# A Nanobody Against a Bacterial Transcriptional Regulator, One Substitution at a Time

The target is a transcriptional regulator from Comamonadaceae, and the sequence shown may be only one domain of it.

Target sequence: MNTPHRAQPLDQVAYAIEIVGGAAALARSLNVTTQAVCFWRDGKRRLPESLGARIESATGGRVTRQSLWPDTWKEVWPELIPGTDKHPPALDQKAQAAIKNEVVEAAHA

The binder is a nanobody, a single antibody domain that makes contact mainly through three loops, CDR1 to CDR3. Its residues are numbered sequentially along the chain shown.

Starting binder sequence: QVQLQESGGGLVQAGGSLRLSCAASGSISSNNPMGWYRQAPGKQREFVAISQNGITNYAGSVKGRFTISRDNAKNTVYLQMNSLEPEDTAVYYCNVFKRRTLYWGQGTQVTVSA

Folding the sequences together gives this model.
């Protein structure tokens, strides 16, 4: 496939716009232009993953990094995968903590 | 054109449980966010819970007590409400976001007596 898929996540950006009260309001929250927000909504520009946490915060958690990138969020933010570090088996708890720290640093680097 | 019908509201004593349902008409996929909001008398409508693509999120005041679930085959979202408190008394609204439009139900009353 030589044609890239439309910039995901069109519906999620439109939803974020609705939640915060307009494209201009979201643009102010993100410190970007209103035109950029509209381009992301309309699929004319790919939404950078670096804005994911800020959109999540601006929408009070109603739009999440997982909902913005449903196919790839686990690779970008493995620390958000449920159950990987909250309730490890008691036998493995020490080893899980060490592995978690290394994965989190790699994901943020 | 989406129509939403909430049900399951009622009167319950503090500490009790209720389960709300919201059935949507029309074609809804897991990509369409479905959520619950509530409005107490004299207050603004506030977010309660959302479900989208198997991912859920909650308002802090209900986290750990309320659980949203979803049956995509039936176009229905549920809100299991446990450990209810008088402060949970409100009209509960379901919504769905589809094709850049937010559709709302008419609401169902939940009353929690002390």

The site on the target combines helical residues, among them Asp11, Ala14, Tyr15, Glu18 and Asp42, with a loop running from Gly60 to Thr64. It offers an aromatic ring, small nonpolar patches, and charges of both signs. In the starting model, the binder's Phe97 and Arg100, both in CDR3, meet the helices, while Ile50, Gln52, Ile55 and Asn57 in CDR2 lie nearer the loop and its surroundings.

Every structure and every verdict below is computed; nobody has measured binding here. Each design is compared with the template, the best design so far.

1. Q: Ile55, in CDR2, rests against the target's Gln66. What happens with leucine in place of Ile55?
A: The design is predicted to bind about as well as the template, which stays unchanged. Leu55 keeps the contact with the target's Gln66. The two side chains are equally large and equally nonpolar, which probably explains the small effect.

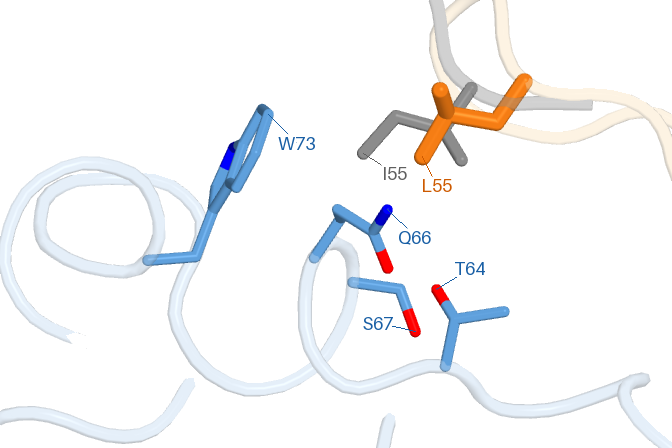
Leucine in place of Ile55 (orange; old side chain gray), with the target's Thr64, Gln66, Ser67 and Trp73 in blue. In every panel, a dashed line is a polar contact in that particular model; the text goes by what most predictions agree on, which may be fewer bonds.

2. Q: Phe97, in CDR3, lies against the target's Ala14, Tyr15 and Glu18. How does leucine in place of Phe97 fare?
A: It is a much poorer predicted binder, and the template stays. The model no longer settles on a reliable placement, so no new contacts can be read. Leucine is nonpolar too, but it is shorter than phenylalanine and probably covers less of this helical surface.

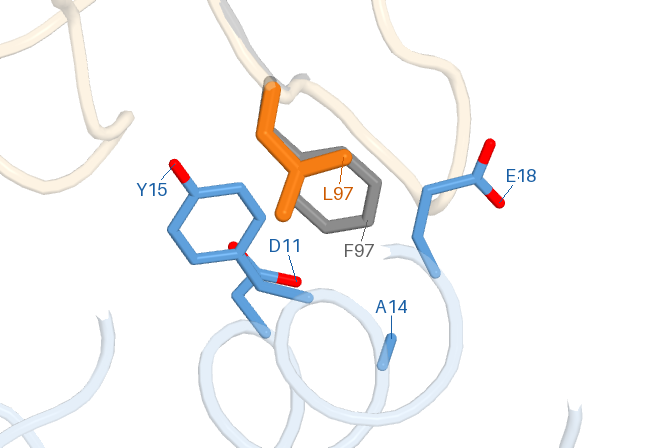
Leucine in place of Phe97, laid onto the earlier design's pose, with the target's Asp11, Ala14, Tyr15 and Glu18.

3. Q: Ile50, in CDR2, touches the target's Tyr15 and Arg62. What does valine in place of Ile50 do?
A: The substitution is computed to be favorable, and the design carrying Val50 becomes the template. Val50 still meets the target's Arg62, but the contact with Tyr15 is gone. Valine is one carbon smaller and may fit more easily, though the contacts themselves don't explain the gain.

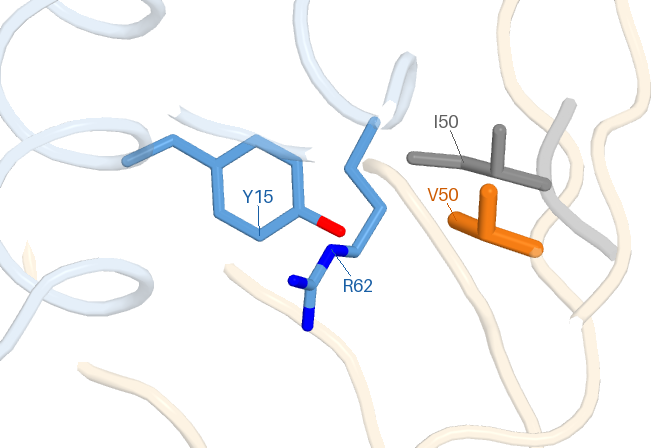
Valine in place of Ile50, with the target's Tyr15 and Arg62.

4. Q: Arg100, in CDR3, forms a salt bridge with the target's Asp42, hydrogen-bonds to the backbone of Arg41, and touches Ala14. It also sits near the like charge of Arg41. What follows from asparagine in place of Arg100?
A: This design is predicted to bind more weakly, so the template stays. Asn100 only grazes the target's Ala14 and Glu18, and the whole pose shifts. The binder's Leu102 gains contact with Glu18, while Asn57 loses Gly61. Asparagine is shorter and uncharged, so losing the salt bridge is the likely cost.

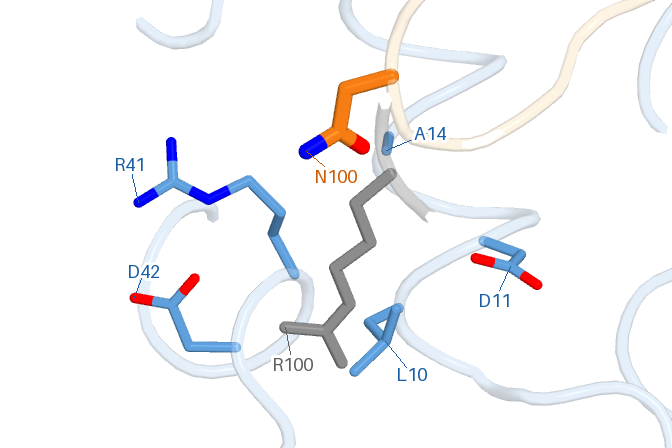
Asparagine in place of Arg100, with the target's Leu10, Asp11, Ala14, Arg41 and Asp42.

5. Q: Phe97 still lies against the target's Ala14, Tyr15 and Glu18. Can isoleucine in place of Phe97 do the same job?
A: A large predicted loss follows, and the template is kept. Once more the binder has no dependable placement in the model. Like leucine, isoleucine is nonpolar but shorter than phenylalanine, so too little reach is a reasonable inference.

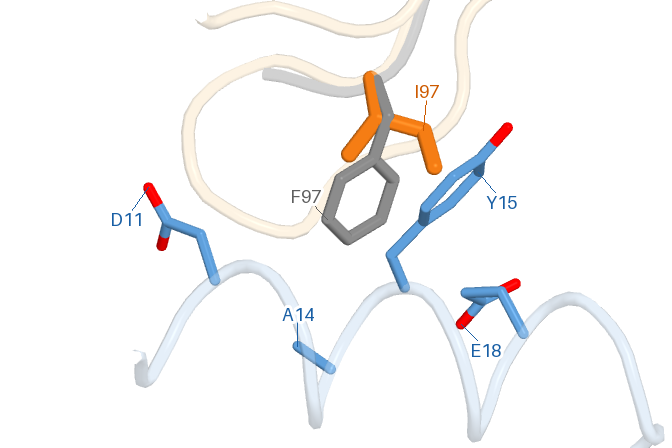
Isoleucine in place of Phe97, laid onto the earlier design's pose, with the target's Asp11, Ala14, Tyr15 and Glu18.

6. Q: Two substitutions now come together: arginine in place of Val50, which touches the target's Arg62, and isoleucine in place of Phe97, which covers Ala14, Tyr15 and Glu18. What is their joint effect?
A: The pair is computed to be strongly unfavorable, and the template does not change. Neither new side chain is placed reliably. Isoleucine at 97 already brings a large predicted loss by itself, so the share due to Arg50 stays unknown, though a positive charge close to the target's Arg62 could well repel it.

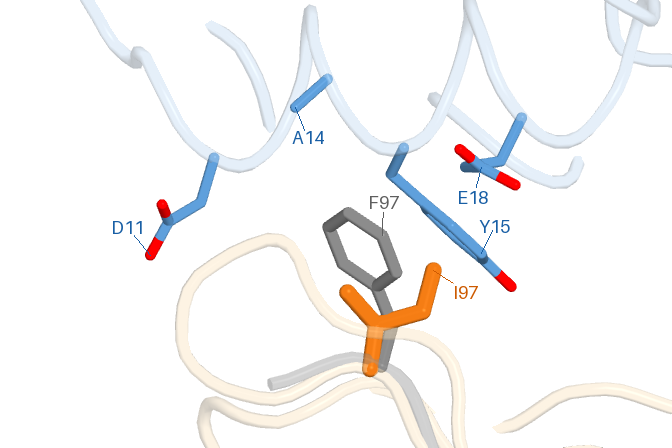
Isoleucine in place of Phe97, laid onto the earlier design's pose, with the target's Asp11, Ala14, Tyr15 and Glu18.

7. Q: Here leucine stands in place of Arg100, the partner of the target's Asp42, and arginine in place of Leu102, a CDR3 residue that makes light contact with Tyr15. Does moving the positive charge along the loop work?
A: The design is predicted to bind far more weakly, and the template remains. The model gives no trustworthy placement for either residue. Leu100 cannot pair with the target's Asp42, which probably contributes, but the two substitutions cannot be judged separately.

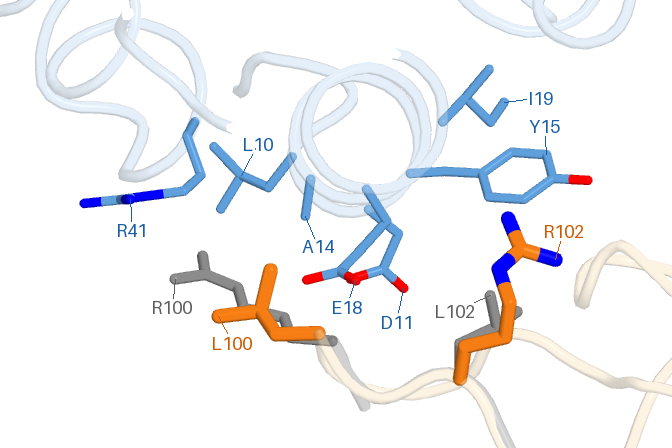
Leucine in place of Arg100 and arginine in place of Leu102, laid onto the earlier design's pose, with the target's Leu10, Asp11, Ala14, Tyr15, Glu18, Ile19 and Arg41.

8. Q: Arg100 again bonds to the target's Asp42 and to the backbone of Arg41. What about histidine in place of Arg100?
A: Histidine makes a far poorer predicted binder, and the template stands. His100 still touches the target's Ala14 and Arg41, but the salt bridge and the hydrogen bond are missing. Elsewhere, Leu102 gains Glu18 and Asn57 loses Gly61. Histidine is mostly uncharged near neutral pH, so it is probably a weak substitute for arginine beside Asp42.

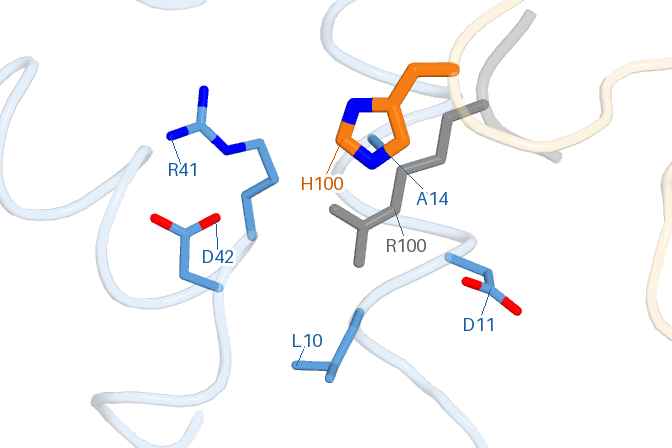
Histidine in place of Arg100, with the target's Leu10, Asp11, Ala14, Arg41 and Asp42.

9. Q: Gln52, in CDR2, hydrogen-bonds to the target's Gln12. What does asparagine in place of Gln52 change?
A: There is a predicted gain, and the design with Asn52 becomes the template, keeping Val50. Asn52 holds the bond to the target's Gln12 and adds one to the backbone of Arg62, while the neighboring Asn53 comes to rest on Ser67. The shorter amide side chain apparently suits this spot, and the added hydrogen bond is a plausible reason.

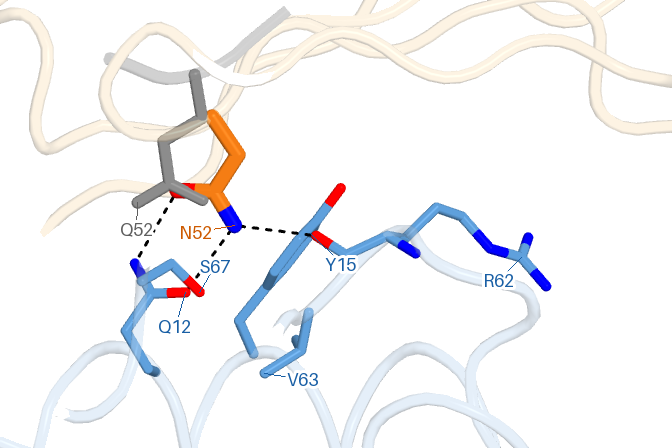
Asparagine in place of Gln52, with the target's Gln12, Tyr15, Arg62, Val63 and Ser67.

10. Q: In this template Ile55 makes only light contact with the target's Thr64 and Gln66. What comes of methionine in place of Ile55?
A: Hardly any difference is predicted, and the template is retained. Met55 sits more firmly against the target's Gln66. Methionine is also nonpolar and similar in size, so one such side chain seems to serve about as well as another.

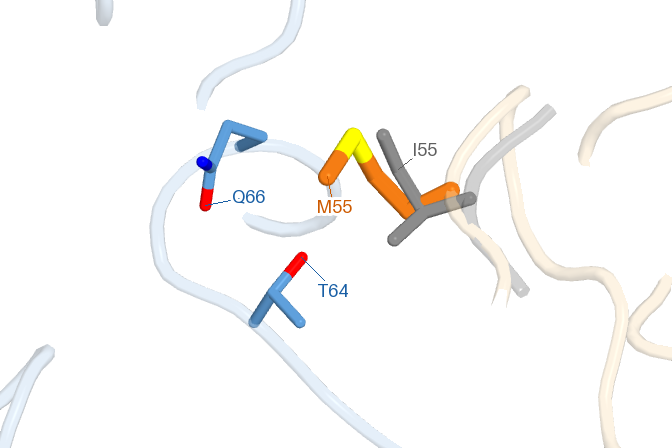
Methionine in place of Ile55, with the target's Thr64 and Gln66.

11. Q: Leu102, in CDR3, lightly touches the target's Tyr15 and Glu18. Does phenylalanine in place of Leu102 make more of them?
A: Predicted binding is about level with the template, which stays. Phe102 does press more fully on the target's Tyr15 and Glu18, but the pose shifts. Ile55 gains Thr64, the backbone of Arg99 bonds to Asp11, and Asn57 exchanges the backbone of Gly61 for that of Gly60. The larger ring adds contact, yet the contacts don't show why this brings no net gain.

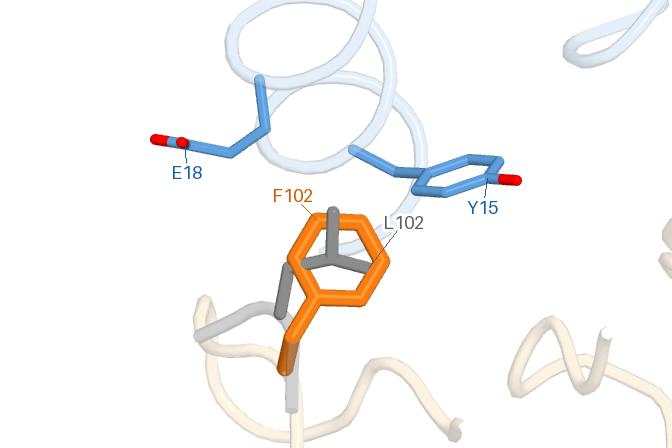
Phenylalanine in place of Leu102, with the target's Tyr15 and Glu18.

12. Q: Two substitutions arrive together: glutamine in place of Thr56, a CDR2 residue with no steady target contact, and methionine in place of Phe97, which covers the target's Ala14, Tyr15 and Glu18. How does the pair do?
A: It is a better predicted binder and becomes the template, now with Val50, Asn52, Gln56 and Met97. Met97 touches the target's Asp11, Ala14 and Tyr15, while Gln56 still has no steady contact. Asn32 gains a hydrogen bond to Asp11, Val50 reaches Tyr15, and Ile55 reaches Thr64. Asn57 loses its bond to the backbone of Gly61, and Arg100 is no longer crowded by Arg41. Methionine is long, flexible and nonpolar, which may suit this surface, but the pair is untested apart, so neither substitution can claim the gain.

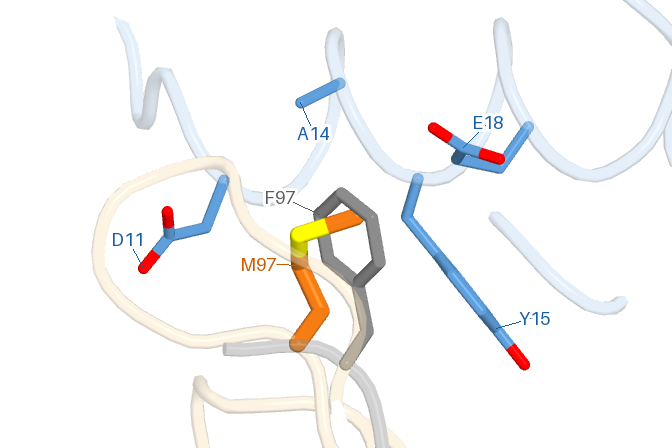
Methionine in place of Phe97, with the target's Asp11, Ala14, Tyr15 and Glu18.

13. Q: Lys98, in CDR3, has slight contact with the target's Asp11. Does arginine in place of Lys98 matter?
A: The computed change is negligible, and the template holds. Arg98 touches the target's Asp11 just as slightly, and Asn57 regains its bond to the backbone of Gly61. Both side chains are long and positively charged, which fits the near-tie.

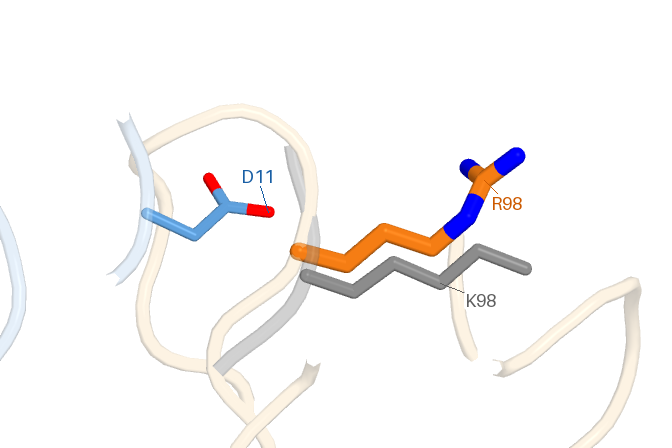
Arginine in place of Lys98, with the target's Asp11.

14. Q: Ile55 now rests against both Thr64 and Gln66 of the target. What does threonine in place of Ile55 do?
A: The substitution is computed to be unfavorable, and the template stays. Thr55 has no steady contact with the target, although Asn57 moves onto Arg62. Threonine is smaller and more polar than isoleucine, so lost nonpolar contact is the likely reason.

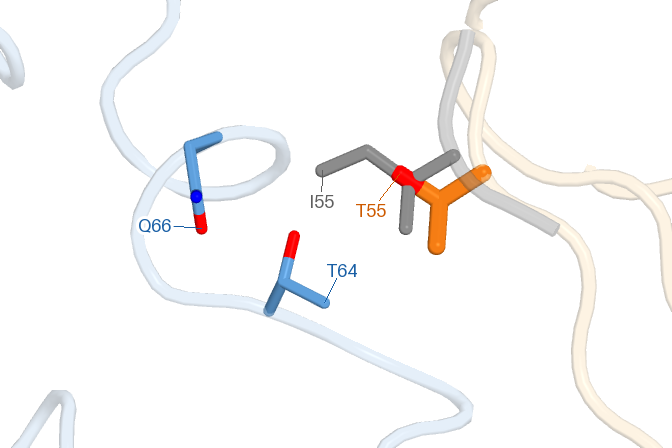
Threonine in place of Ile55, with the target's Thr64 and Gln66.

15. Q: Met97 lies against the target's Asp11, Ala14 and Tyr15. What is the effect of aspartate in place of Met97?
A: The predicted loss is large, and the template is unchanged. No reliable placement emerges. Aspartate is short and negatively charged, a probable mismatch for a surface that includes the target's Asp11 and Glu18.

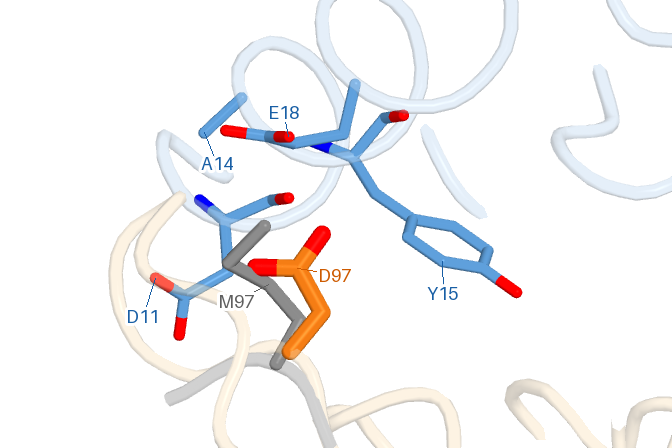
Aspartate in place of Met97, laid onto the earlier design's pose, with the target's Asp11, Ala14, Tyr15 and Glu18.

16. Q: Asn57, at the end of CDR2, touches the target's Gly61. What does tyrosine in place of Asn57 bring?
A: Predicted binding is weaker, and the template remains. Yet Tyr57 meets the target's Gly60 and Arg62 and hydrogen-bonds to the backbone of Gly60. These contacts look richer, so they don't explain the loss; the bulk of the ring may carry a cost they don't reveal.

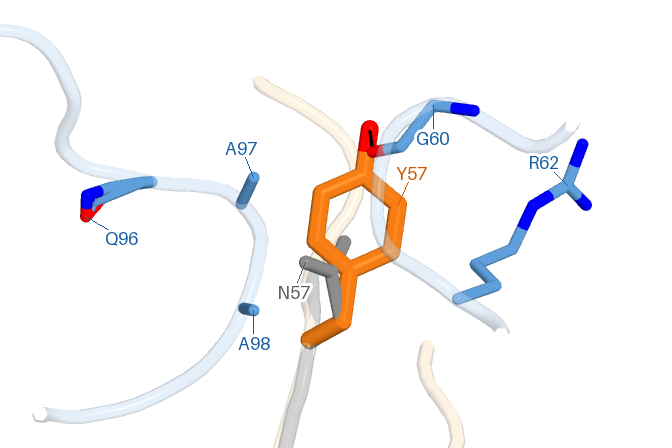
Tyrosine in place of Asn57, with the old binder laid onto the new pose and the target's Gly60, Arg62, Gln96, Ala97 and Ala98.

17. Q: Threonine stands in place of Asn52, which bonds to the target's Gln12 and the backbone of Arg62, and also in place of Arg100. Arg100 touches Leu10 and Ala14, bonds to Asp42 and the backbone of Arg41, and uses its own backbone to bond to Asp11. What do the two do together?
A: The design is a far poorer predicted binder, and the template stays. Thr52 keeps the bond to the target's Gln12 and touches Ser67, but loses the backbone of Arg62. Thr100 touches only Arg41. Scattered gains elsewhere, such as Tyr37 bonding to Tyr15, do not make up for this. The missing charge at 100 is a likely factor, though the two effects cannot be separated.

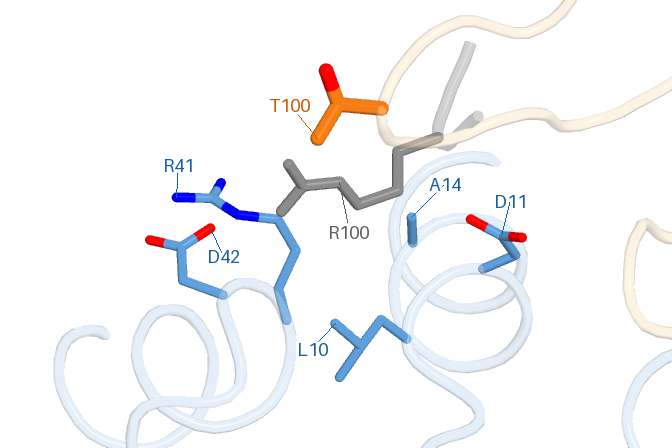
Threonine in place of Arg100, with the target's Leu10, Asp11, Ala14, Arg41 and Asp42.

18. Q: Histidine takes the place of Asn57, which touches the target's Gly61, and phenylalanine the place of Met97, which touches Asp11, Ala14 and Tyr15. Where does that leave the design?
A: It is predicted to bind more weakly, so the template is kept. His57 contacts the target's Gly60 and Gly61 and bonds to the backbone of Gly60, while Phe97 trades Asp11 for Glu18. Asn32 and the backbone of Arg99 lose their bonds to Asp11, Val50 loses Tyr15, and Arg100 again sits near Arg41. Those losses may explain the result, but not which substitution causes it.

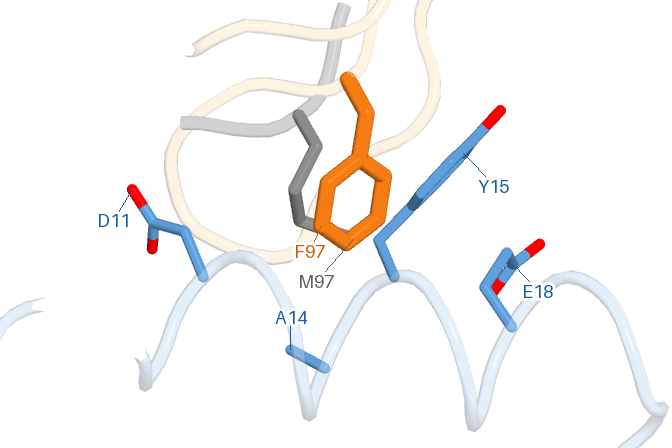
Phenylalanine in place of Met97, with the target's Asp11, Ala14, Tyr15 and Glu18.

19. Q: Arg100 keeps its salt bridge with the target's Asp42 and its bond to the backbone of Arg41. Can tyrosine in place of Arg100 hold the site by size instead?
A: A predicted loss results, and the template stands. Tyr100 touches the target's Leu10 and Arg41, and its backbone still bonds to Asp11. Tyrosine is large but uncharged, so the missing partner for Asp42 is again the likely reason.

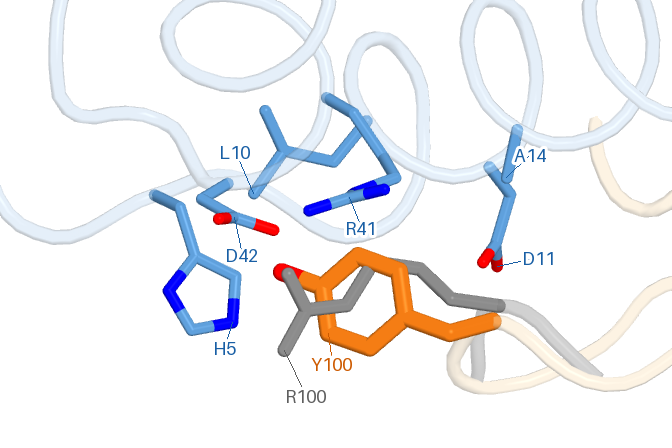
Tyrosine in place of Arg100, with the target's His5, Leu10, Asp11, Ala14, Arg41 and Asp42.

The best design is therefore the one from paragraph 12, with valine at 50, asparagine at 52, glutamine at 56 and methionine at 97. It is predicted to bind far more tightly than the starting binder.

Final binder sequence: QVQLQESGGGLVQAGGSLRLSCAASGSISSNNPMGWYRQAPGKQREFVAVSNNGIQNYAGSVKGRFTISRDNAKNTVYLQMNSLEPEDTAVYYCNVMKRRTLYWGQGTQVTVSA

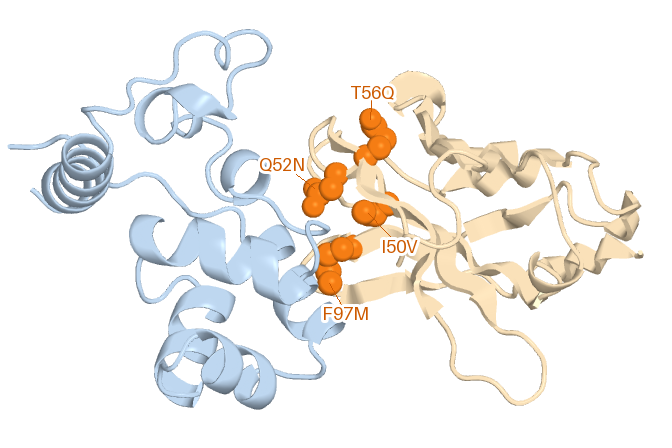
The whole final complex, target pale blue and binder pale orange, with the side chains that differ from the start as orange spheres.

What does this target want from a binder? The predictions favor an arginine at 100, facing the target's Asp42. Asparagine, histidine and tyrosine each lose there on their own, and leucine and threonine lose in pairs. At 97 they favor a long nonpolar side chain against Ala14 and Tyr15. Phenylalanine and methionine both give confident models, although methionine's advantage is tied to glutamine at 56; leucine, isoleucine and aspartate all bring large predicted losses.

In CDR2, position 55 accepts isoleucine, leucine or methionine about equally, but not the smaller, more polar threonine. Valine is favored over isoleucine at 50, and asparagine over glutamine at 52, where it can bond to Gln12 and the backbone of Arg62. Asparagine is also the safer choice at 57: tyrosine is predicted to be weaker, and histidine is tried only in a losing pair. Positions 98 and 102 are more forgiving, since arginine for lysine and phenylalanine for leucine change little.

The main things to avoid are removing the positive charge at 100 and placing a short or negatively charged side chain at 97. Added contacts alone are a poor guide, as tyrosine at 57 shows.